Mutating a nanobody against the septin domain of yeast Spr3

A loop phenylalanine, the first of three in a row, marks the site studied here on the septin-type G domain of Sporulation-regulated protein 3 from Saccharomyces cerevisiae. Nearby lies a helix bearing several acidic side chains. All structures and binding effects below were computed, and none should be taken as an experimental finding.

Target sequence: NGIDFTLMVAGQSGLGKTTFINSLFSTSLIDDDIKENKPIIRYKSIVEGDGTHLNFNVIDTPGFGNNMDNAFTWRTMVNYIDEEIRSYIFQEEQPDRTKMVDNRVHCCLYFLRPSNKGIDTLDVVTMKKLAKRVNLIPVIAKSDLLTKEELKNFKTQVREIIRVQDIPVCFFFGDEVLNATQDIFQKYPFSIIASNEYIFNEKGEKVKGRQYKWGAVDIENEKYCDFKILQKTIFDWNLIDLVESTEDYYEKCRSEMLRT

Starting nanobody (VHH): QVQLVESGGGLVQAGGSLRLSCAASGRIFGSYRMGWFRQAPGKERESVAAISGSGGRTHYADSVKGRFTISRDNSKNTVYLQMNSLKPEDTAVYYCAAINMHFTGSEDYYAYWGQGTQVTVSS

Co-folded model of the target and the binder:
């Protein structure tokens, strides 16, 4: 059989969400041609392991924030998450539970635009709404647009807003969880650069990355970005934790929905 | 509020075994990852093992892999650390800790800690 897992990639347009999705599946990719202009698109994939397989679904939000005002930008994602919860409630209430399919959203990576002027109010509101329903992991997109000092400052601003606005985010995965120290808290949110292009590093090796005038960046090199850590977190280290935590969100939301 | 109470420590000869227990109270157990830490005299506290909320995923420090096993029984709100093939260097105060997977960043990563239980391994 296997484990059902659904990852939503959200954030304002132009942040490289689709590129990230394609990068994430480079080793077990199911290609869909995404030429339709839809607010939410679901991709299905099967990730094979040691005789265990993962029914992996990715939700891309290419229309999010595009031509909508601030009051309604997050509504499409919230409605999608809530409808999958309602679908699961319906399945739970059927006599034959052996055919249940878990299409609930188990994790949302929320892409933040890097900025010297701080976090966008739209992103803050959106994250507050999502954090009530789903495991939320904020991720700083296109981190190569900031210097190291600018990125450090932006991370500090994001952490402060999360604290002040009481936005409970998913925090720490993998070996960092076991060995957590004060230093590891300063590295979050994770920041990424995504690419499906291949370049040659200084050793002449072909790696996934981006070429700039000042040099090449290997997206899987942890010196430059956190792409590999996120990949390990999602597919390996914390997959089960995310599924289990989704049950807590589900029960809370189910309770509220049944009070109507 | 969560309270964690460790038990099962004591004196044991090298090569022996010991089982630590951590009983949790409050509304913590099913939603929290749990961990064991230890601190030897004059050394910094170090992580030993961690377990997911359901018990389905575990992780161990290299120094204890193959010798220690973490497990949990959610019906009893209890986490266990089975310590086999004990060595004098395993001597330490052992602490149980709970990790809130969701927090705002103002809390310590391990949100709740027990009082600790002494484990002494004699040669």
């Amino acid at each position: 059989n296997g484990i059902d897992f659904t990852l939503m990639v959200a954030g304002q347009s132009g942040l490289g969400k689709t590129t990230f999705i394609n990068s994430l599946f480079s080793t077990s990719l199911i290609d869909d041609d995404i030429k339709e202009n839809k607010p939410i698109i679901r991709y299905k994939s099967i990730v094979e392991g040691d005789g265990t397989h993962l029914n992996f679904n990715v939700i891309d939000t290419p229309g999010f924030g595009n031509n909508m005002d601030n009051a309604f930008t997050w509504r499409t994602m919230v409605n999608y998450i809530d409808e999958e919860i309602r679908s699961y409630i319906f399945q739970e209430e059927q006599p034959d539970r052996t055919k249940m399919v878990d299409n609930r959203v188990h994790c949302c990576l929320y892409f933040l635009r890097p900025s010297n002027k701080g976090i966008d109010t739209l992103d803050v509101v959106t994250m507050k709404k999502l954090a009530k329903r789903v495991n939320l992991i904020p991720v700083i997109a296109k981190s190569d647009l900031l210097t190291k000092e600018e990125l450090k400052n932006f991370k500090t601003q994001v952490r402060e807003i999360i604290r002040v606005q009481d936005i409970p985010v998913c925090f720490f995965f993998g070996d960092e969880v076991l060995n957590a120290t004060q230093d590891i808290f300063q590295k979050y949110p994770f920041s990424i650069i995504a690419s499906n292009e291949y370049i040659f590093n200084e050793k002449g090796e072909k790696v996934k990355g981006r070429q700039y005038k000042w040099g090449a960046v290997d997206i899987e090199n942890e010196k430059y970005c956190d792409f590999k850590i996120l990949q390990k977190t999602i597919f390996d280290w914390n997959l089960i934790d995310l599924v289990e935590s989704t049950e807590d969100y589900y029960e809370k939301c189910r309770s509220e929905m049944l009070r109507t | 509020q969560v309270q964690l109470v460790e038990s099962g420590g004591g004196l044991v000869q090298a090569g022996g075994s010991l089982r630590l227990s951590c009983a949790a109270s409050g509304r913590i157990f099913g939603s929290y990852r749990m961990g064991w830490f230890r601190q030897a005299p004059g050394k910094e506290r170090e992580s030993v093992a961690a377990i997911s909320g359901s018990g389905g995923r575990t992780h161990y420090a290299d120094s204890v892999k193959g010798r220690f096993t973490i497990s949990r029984d959610n019906s009893k709100n209890t986490v266990y650390l089975q310590m086999n093939s004990l060595k004098p260097e395993d001597t330490a105060v052992y602490y149980c800790a709970a990790i809130n997977m969701h927090f705002t960043g103002s809390e310590d990563y391990y949100a709740y800690w027990g009082q600790g239980t002494q484990v002494t391994v004699s040669s």

Residues are numbered sequentially along each chain, without an antibody numbering scheme. In the starting model, the binder's CDR3 lay against the target loop, where binder M101 and F103 made backbone hydrogen bonds with target F171 and V169. Binder R33, in CDR1, formed a salt bridge with target D241. Each step mutated the best design so far and was compared with it.

Step 1. The model suggested that Y110N/A111V, in CDR3, left recognition of the target about the same. Binder Y110 had only grazed target V177 and A180, and A111 had no steady contact, so there was probably little to lose. The variant could not be placed reliably, which left its contacts unknown, and the starting design was retained.

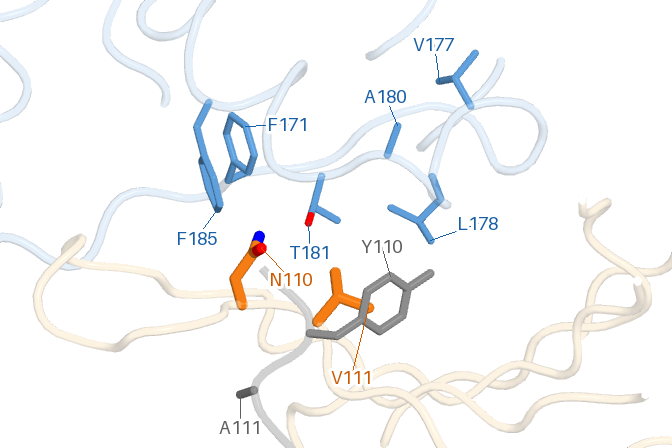
Y110N/A111V near target V177 and A180, with old side chains gray, new ones orange and target residues blue, as in all close-ups. These views use one predicted model apiece and draw its polar contacts as dashes; the description keeps to bonds found in a majority of the models.

Step 2. With S54G/S106Y, predicted affinity improved greatly. In CDR3, S106 had just brushed target R163, whereas the tyrosine packed against target T181, Q182 and F185. Its broad ring plausibly covered surface that serine could not reach. In CDR2, G54 still hydrogen bonded to target E244, using its backbone. Binder H59, M101 and T104 gained packing, although M101 lost its backbone bond to target F171. Neither mutation was tested alone, and both were carried forward.

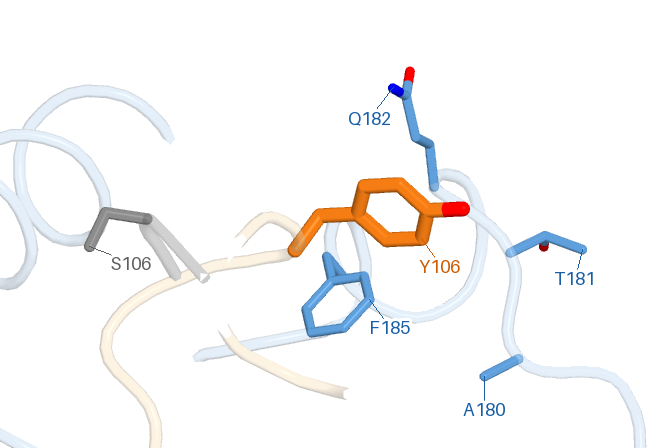
S106Y beside target T181, Q182 and F185, with the old binder laid onto the new pose.

Step 3. The T104D/Y106I variant was judged a much poorer binder in the model and was dropped. In CDR3, T104 had rested on target I162, D166 and I167, and Y106 on the patch around target F185. No dependable pose emerged. An aspartate may have been repelled by target D166, and isoleucine may have been too short to replace the ring.

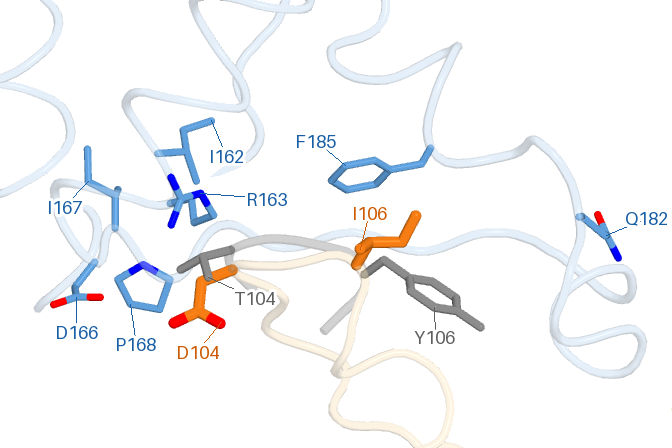
T104D/Y106I with target I162, D166, I167 and F185.

Step 4. Next came R33P/Y109G, which was predicted to hurt binding severely. Binder R33 had paired with target D241, hydrogen bonded to N238 and packed against V177. Y109, in CDR3, had lain against target F173, A180 and F185. The new complex was too uncertain to interpret, but proline cannot supply a positive charge, nor glycine an aromatic surface. The pair was discarded.

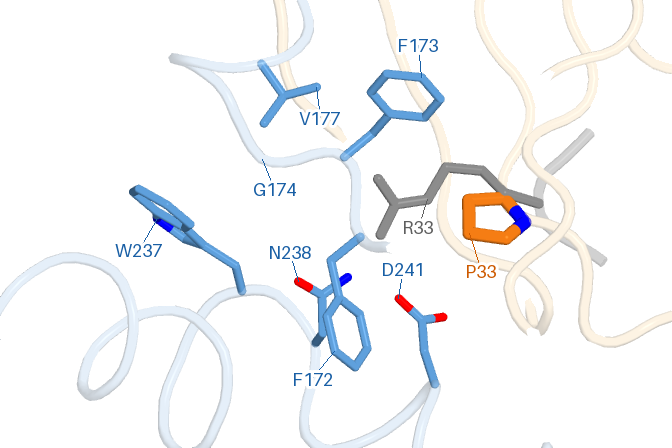
R33P near target V177, N238 and D241.

Step 5. For T104L/E107S, in CDR3, computed affinity fell sharply, and neither mutation was kept. Binder E107 had made only marginal contact with target R163, while T104 had packed against target I162, D166 and I167. With leucine following aspartate, it seemed possible that position 104 needed the compact shape of threonine. Without a trustworthy pose or a single mutant, this remained a conjecture.

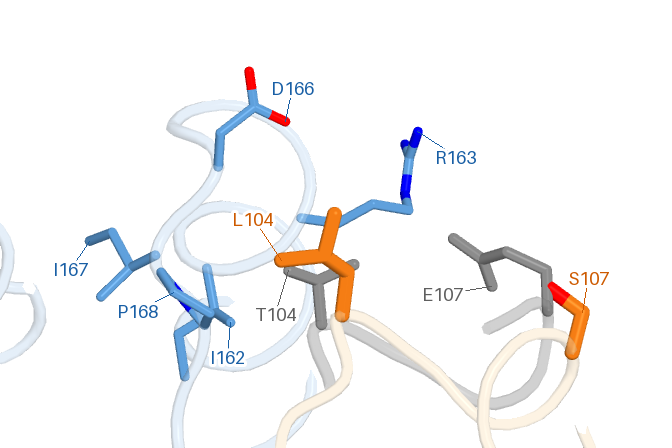
T104L/E107S near target I162, R163, D166 and I167.

Step 6. Against the target, S31M/F103G was predicted to perform worse than the best design so far, and it was set aside. In CDR1, M31 kept a hydrogen bond to target D248 through its backbone and added packing against target S245, D248 and Y249. G103 preserved the backbone bond to target V169 but gave up the ring that had met target F171, F173 and F185. That loss probably outweighed the gains, which included a salt bridge from binder R57 to target D175.

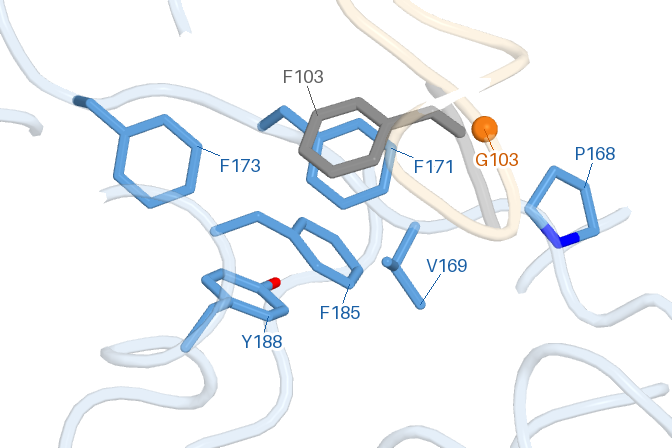
F103G beside target V169, F171, F173 and F185.

Step 7. The model indicated that F103W/E107P hindered recognition, so this pair was also left behind. Binder W103 kept the bond to target V169 and packed against target R159, F171, F185 and Y188, while P107 met target F185. However, the pose shifted, and binder S47, H59 and T104 lost contacts with target N179, V177 and I162, respectively. The larger ring or the rigid proline may have obtained local packing at the expense of the overall fit.

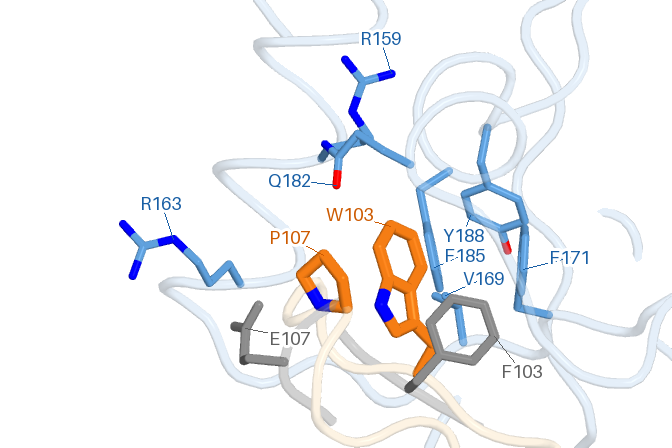
F103W/E107P among target R159, F171, F185 and Y188.

Step 8. With G54D/Y106P, affinity declined steeply in silico, and the variant was rejected. In place of the backbone bond from binder G54 to target E244, the aspartate brought a negative charge close to that glutamate. Binder P106 still touched target F185 but no longer covered T181 or Q182. Both repulsion and lost packing were likely contributors.

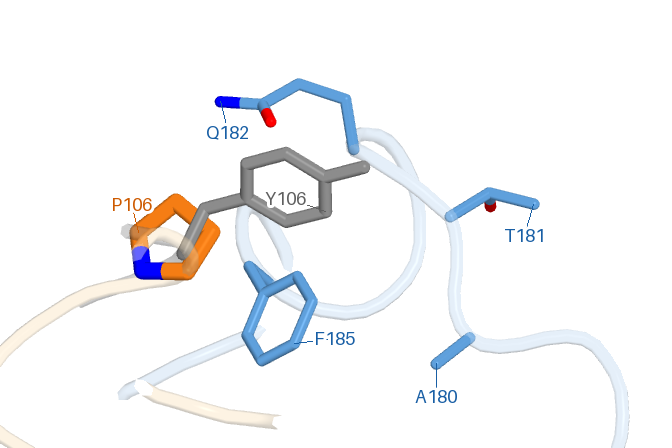
Y106P beside target T181, Q182 and F185.

Step 9. The computed verdict on H102Y/E107S was a badly impaired binder, and it went no further. Binder H102, in CDR3, had hydrogen bonded to target N135, S245 and Y249 while packing against target P168, V169, C170 and Y249. E107 had been peripheral. The variant had no credible placement, but a longer tyrosine would probably struggle to reproduce bonds made by a small ring that can both donate and accept them.

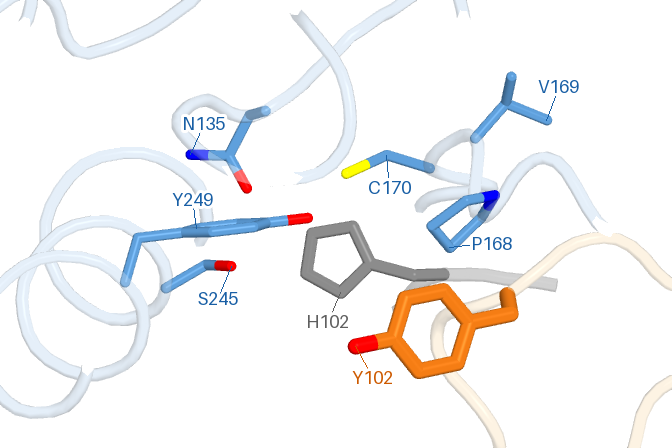
H102Y near target N135, P168, S245 and Y249.

Step 10. The pair G54S/G105F was predicted to weaken binding greatly and was not adopted. The restored binder S54 kept the backbone bond to target E244 and also packed against it. In CDR3, G105 had lightly touched target F185, whereas F105 packed against target R163, and binder S47 lost its bond to target N179. These contacts did not explain so large a decline. Either glycine may have allowed a backbone shape that a side chain disfavored.

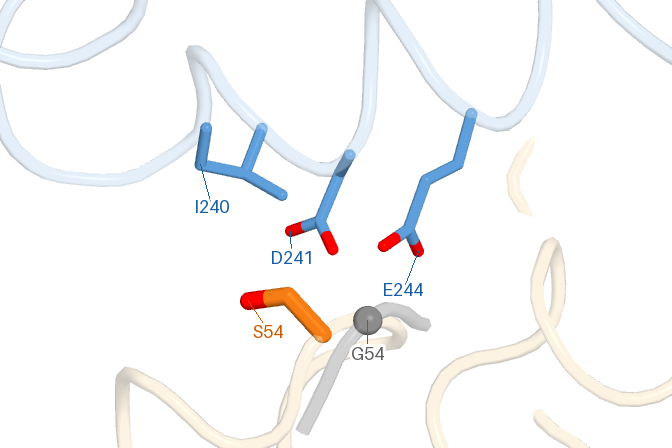
G54S beside target I240, D241 and E244.

Step 11. For R33F/H102F, modelled affinity dropped far below that of the best design so far, which was retained. Binder F33 packed against target F173 but lost the arginine's links to target D241 and N238. Binder F102 still lay against target P168, C170 and Y249, without the histidine's hydrogen bonds. In agreement with steps 4 and 9, the result suggested that packing could not replace polar pairing at these positions.

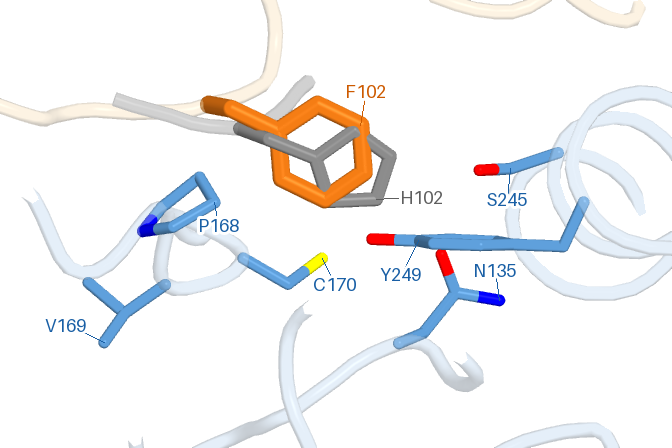
H102F among target N135, P168, C170, S245 and Y249.

Step 12. The G56S/I99L variant was predicted to perform better against the target, and both mutations were carried forward. In CDR2, G56 had lacked steady contacts, whereas the serine packed against target I240 and hydrogen bonded to E244. In CDR3, L99 only skimmed target V177, as isoleucine had. Binder S52 also gained a bond to target D241, and binder R33 one to the backbone of target F172. A small neutral donor suits an acidic helix, so the serine was the likelier cause, though it was not isolated.

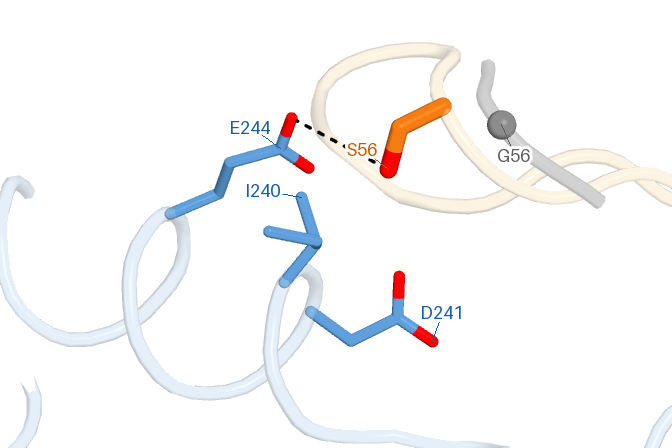
G56S beside target I240, D241 and E244.

Step 13. According to the model, E107P/D108G strongly hindered recognition, and the pair was abandoned. Binder E107 had scarcely reached target R163, and D108 had no steady partner, so direct contacts offered no explanation. The variant's pose was unresolved. Adjacent proline and glycine residues may have reshaped CDR3 between its contacting tyrosines.

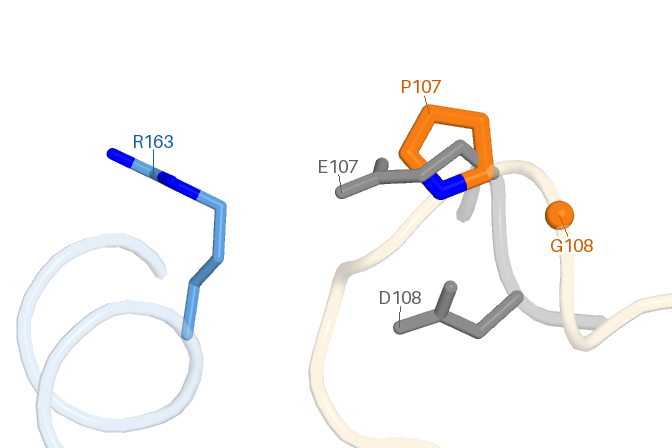
E107P/D108G near target R163.

Step 14. With M101N/F103W, predicted affinity fell by a wide margin, and the design stayed unchanged. Binder M101 had packed against target D241, L242 and S245. The shorter, polar asparagine instead met target F172 and made a backbone bond with F171. Binder W103 kept its bond to target V169 and packed against F171 and F185, but no longer F172. Binder R33, S52 and S56 each lost a contact gained in step 12, suggesting that the disturbance spread beyond CDR3.

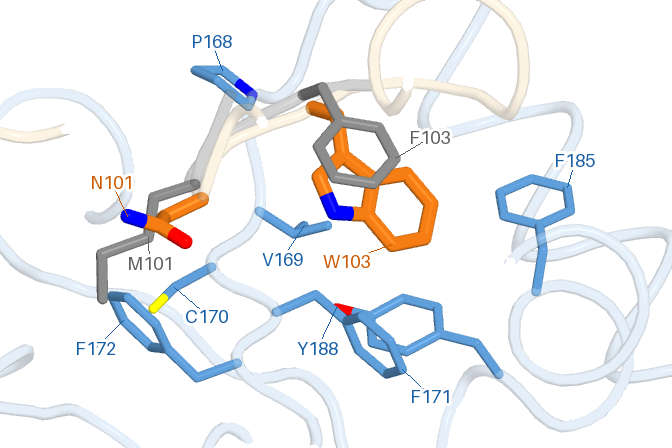
M101N/F103W beside target V169, F171, F172 and F185.

Step 15. The G30Y/M101N variant was rated a far weaker binder in silico and was not kept. In CDR1, G30 had grazed target D248, and the tyrosine merely grazed target E244. Binder N101 again left the helix for target F172, while binder S56 lost its bond to target E244. Two large declines with different partners implicated the asparagine, although they did not prove it responsible.

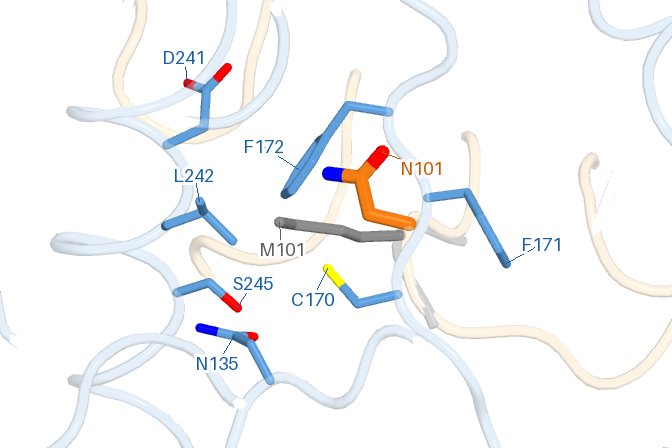
M101N among target F172, D241, L242 and S245.

The best design overall was that of step 12, carrying S54G/G56S/I99L/S106Y. It was predicted to bind far better than the starting nanobody, with moderate confidence in the modelled interface.

Final nanobody: QVQLVESGGGLVQAGGSLRLSCAASGRIFGSYRMGWFRQAPGKERESVAAISGGGSRTHYADSVKGRFTISRDNSKNTVYLQMNSLKPEDTAVYYCAALNMHFTGYEDYYAYWGQGTQVTVSS

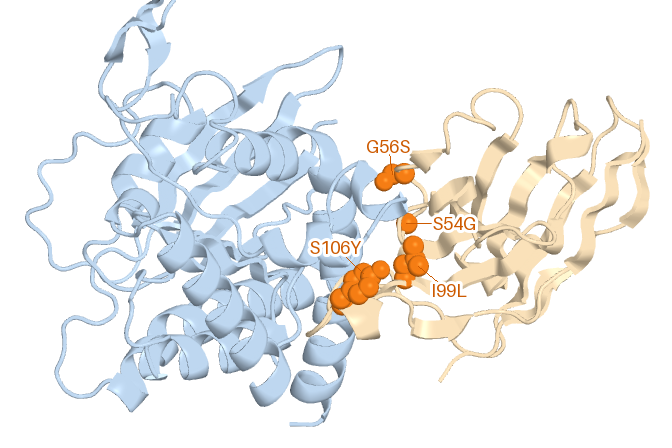
The final complex, with the target pale blue, the binder pale orange and side chains that differ from the start as orange spheres.

The predictions favored a binder that met the target's loop with aromatic rings and its acidic helix with hydrogen-bond donors. Because mutations came in pairs, the preferences at individual positions are inferences. In CDR3, the models favored phenylalanine at 103 and tyrosines at 106 and 109 against the surface formed by target F171, F172, A180 and F185. They also favored methionine at 101 against target L242, histidine at 102 between target N135 and Y249, and compact threonine at 104 beside target I162. Near target D241 and E244, the preferred binder residues were arginine at 33, glycine at 54 and serine at 56. The changes to avoid were acidic side chains beside target E244 or D166, nonpolar replacements for R33 or H102, loss or enlargement of the ring at 103, and substitutions at G105, E107 or D108, where few direct contacts were no guarantee of tolerance.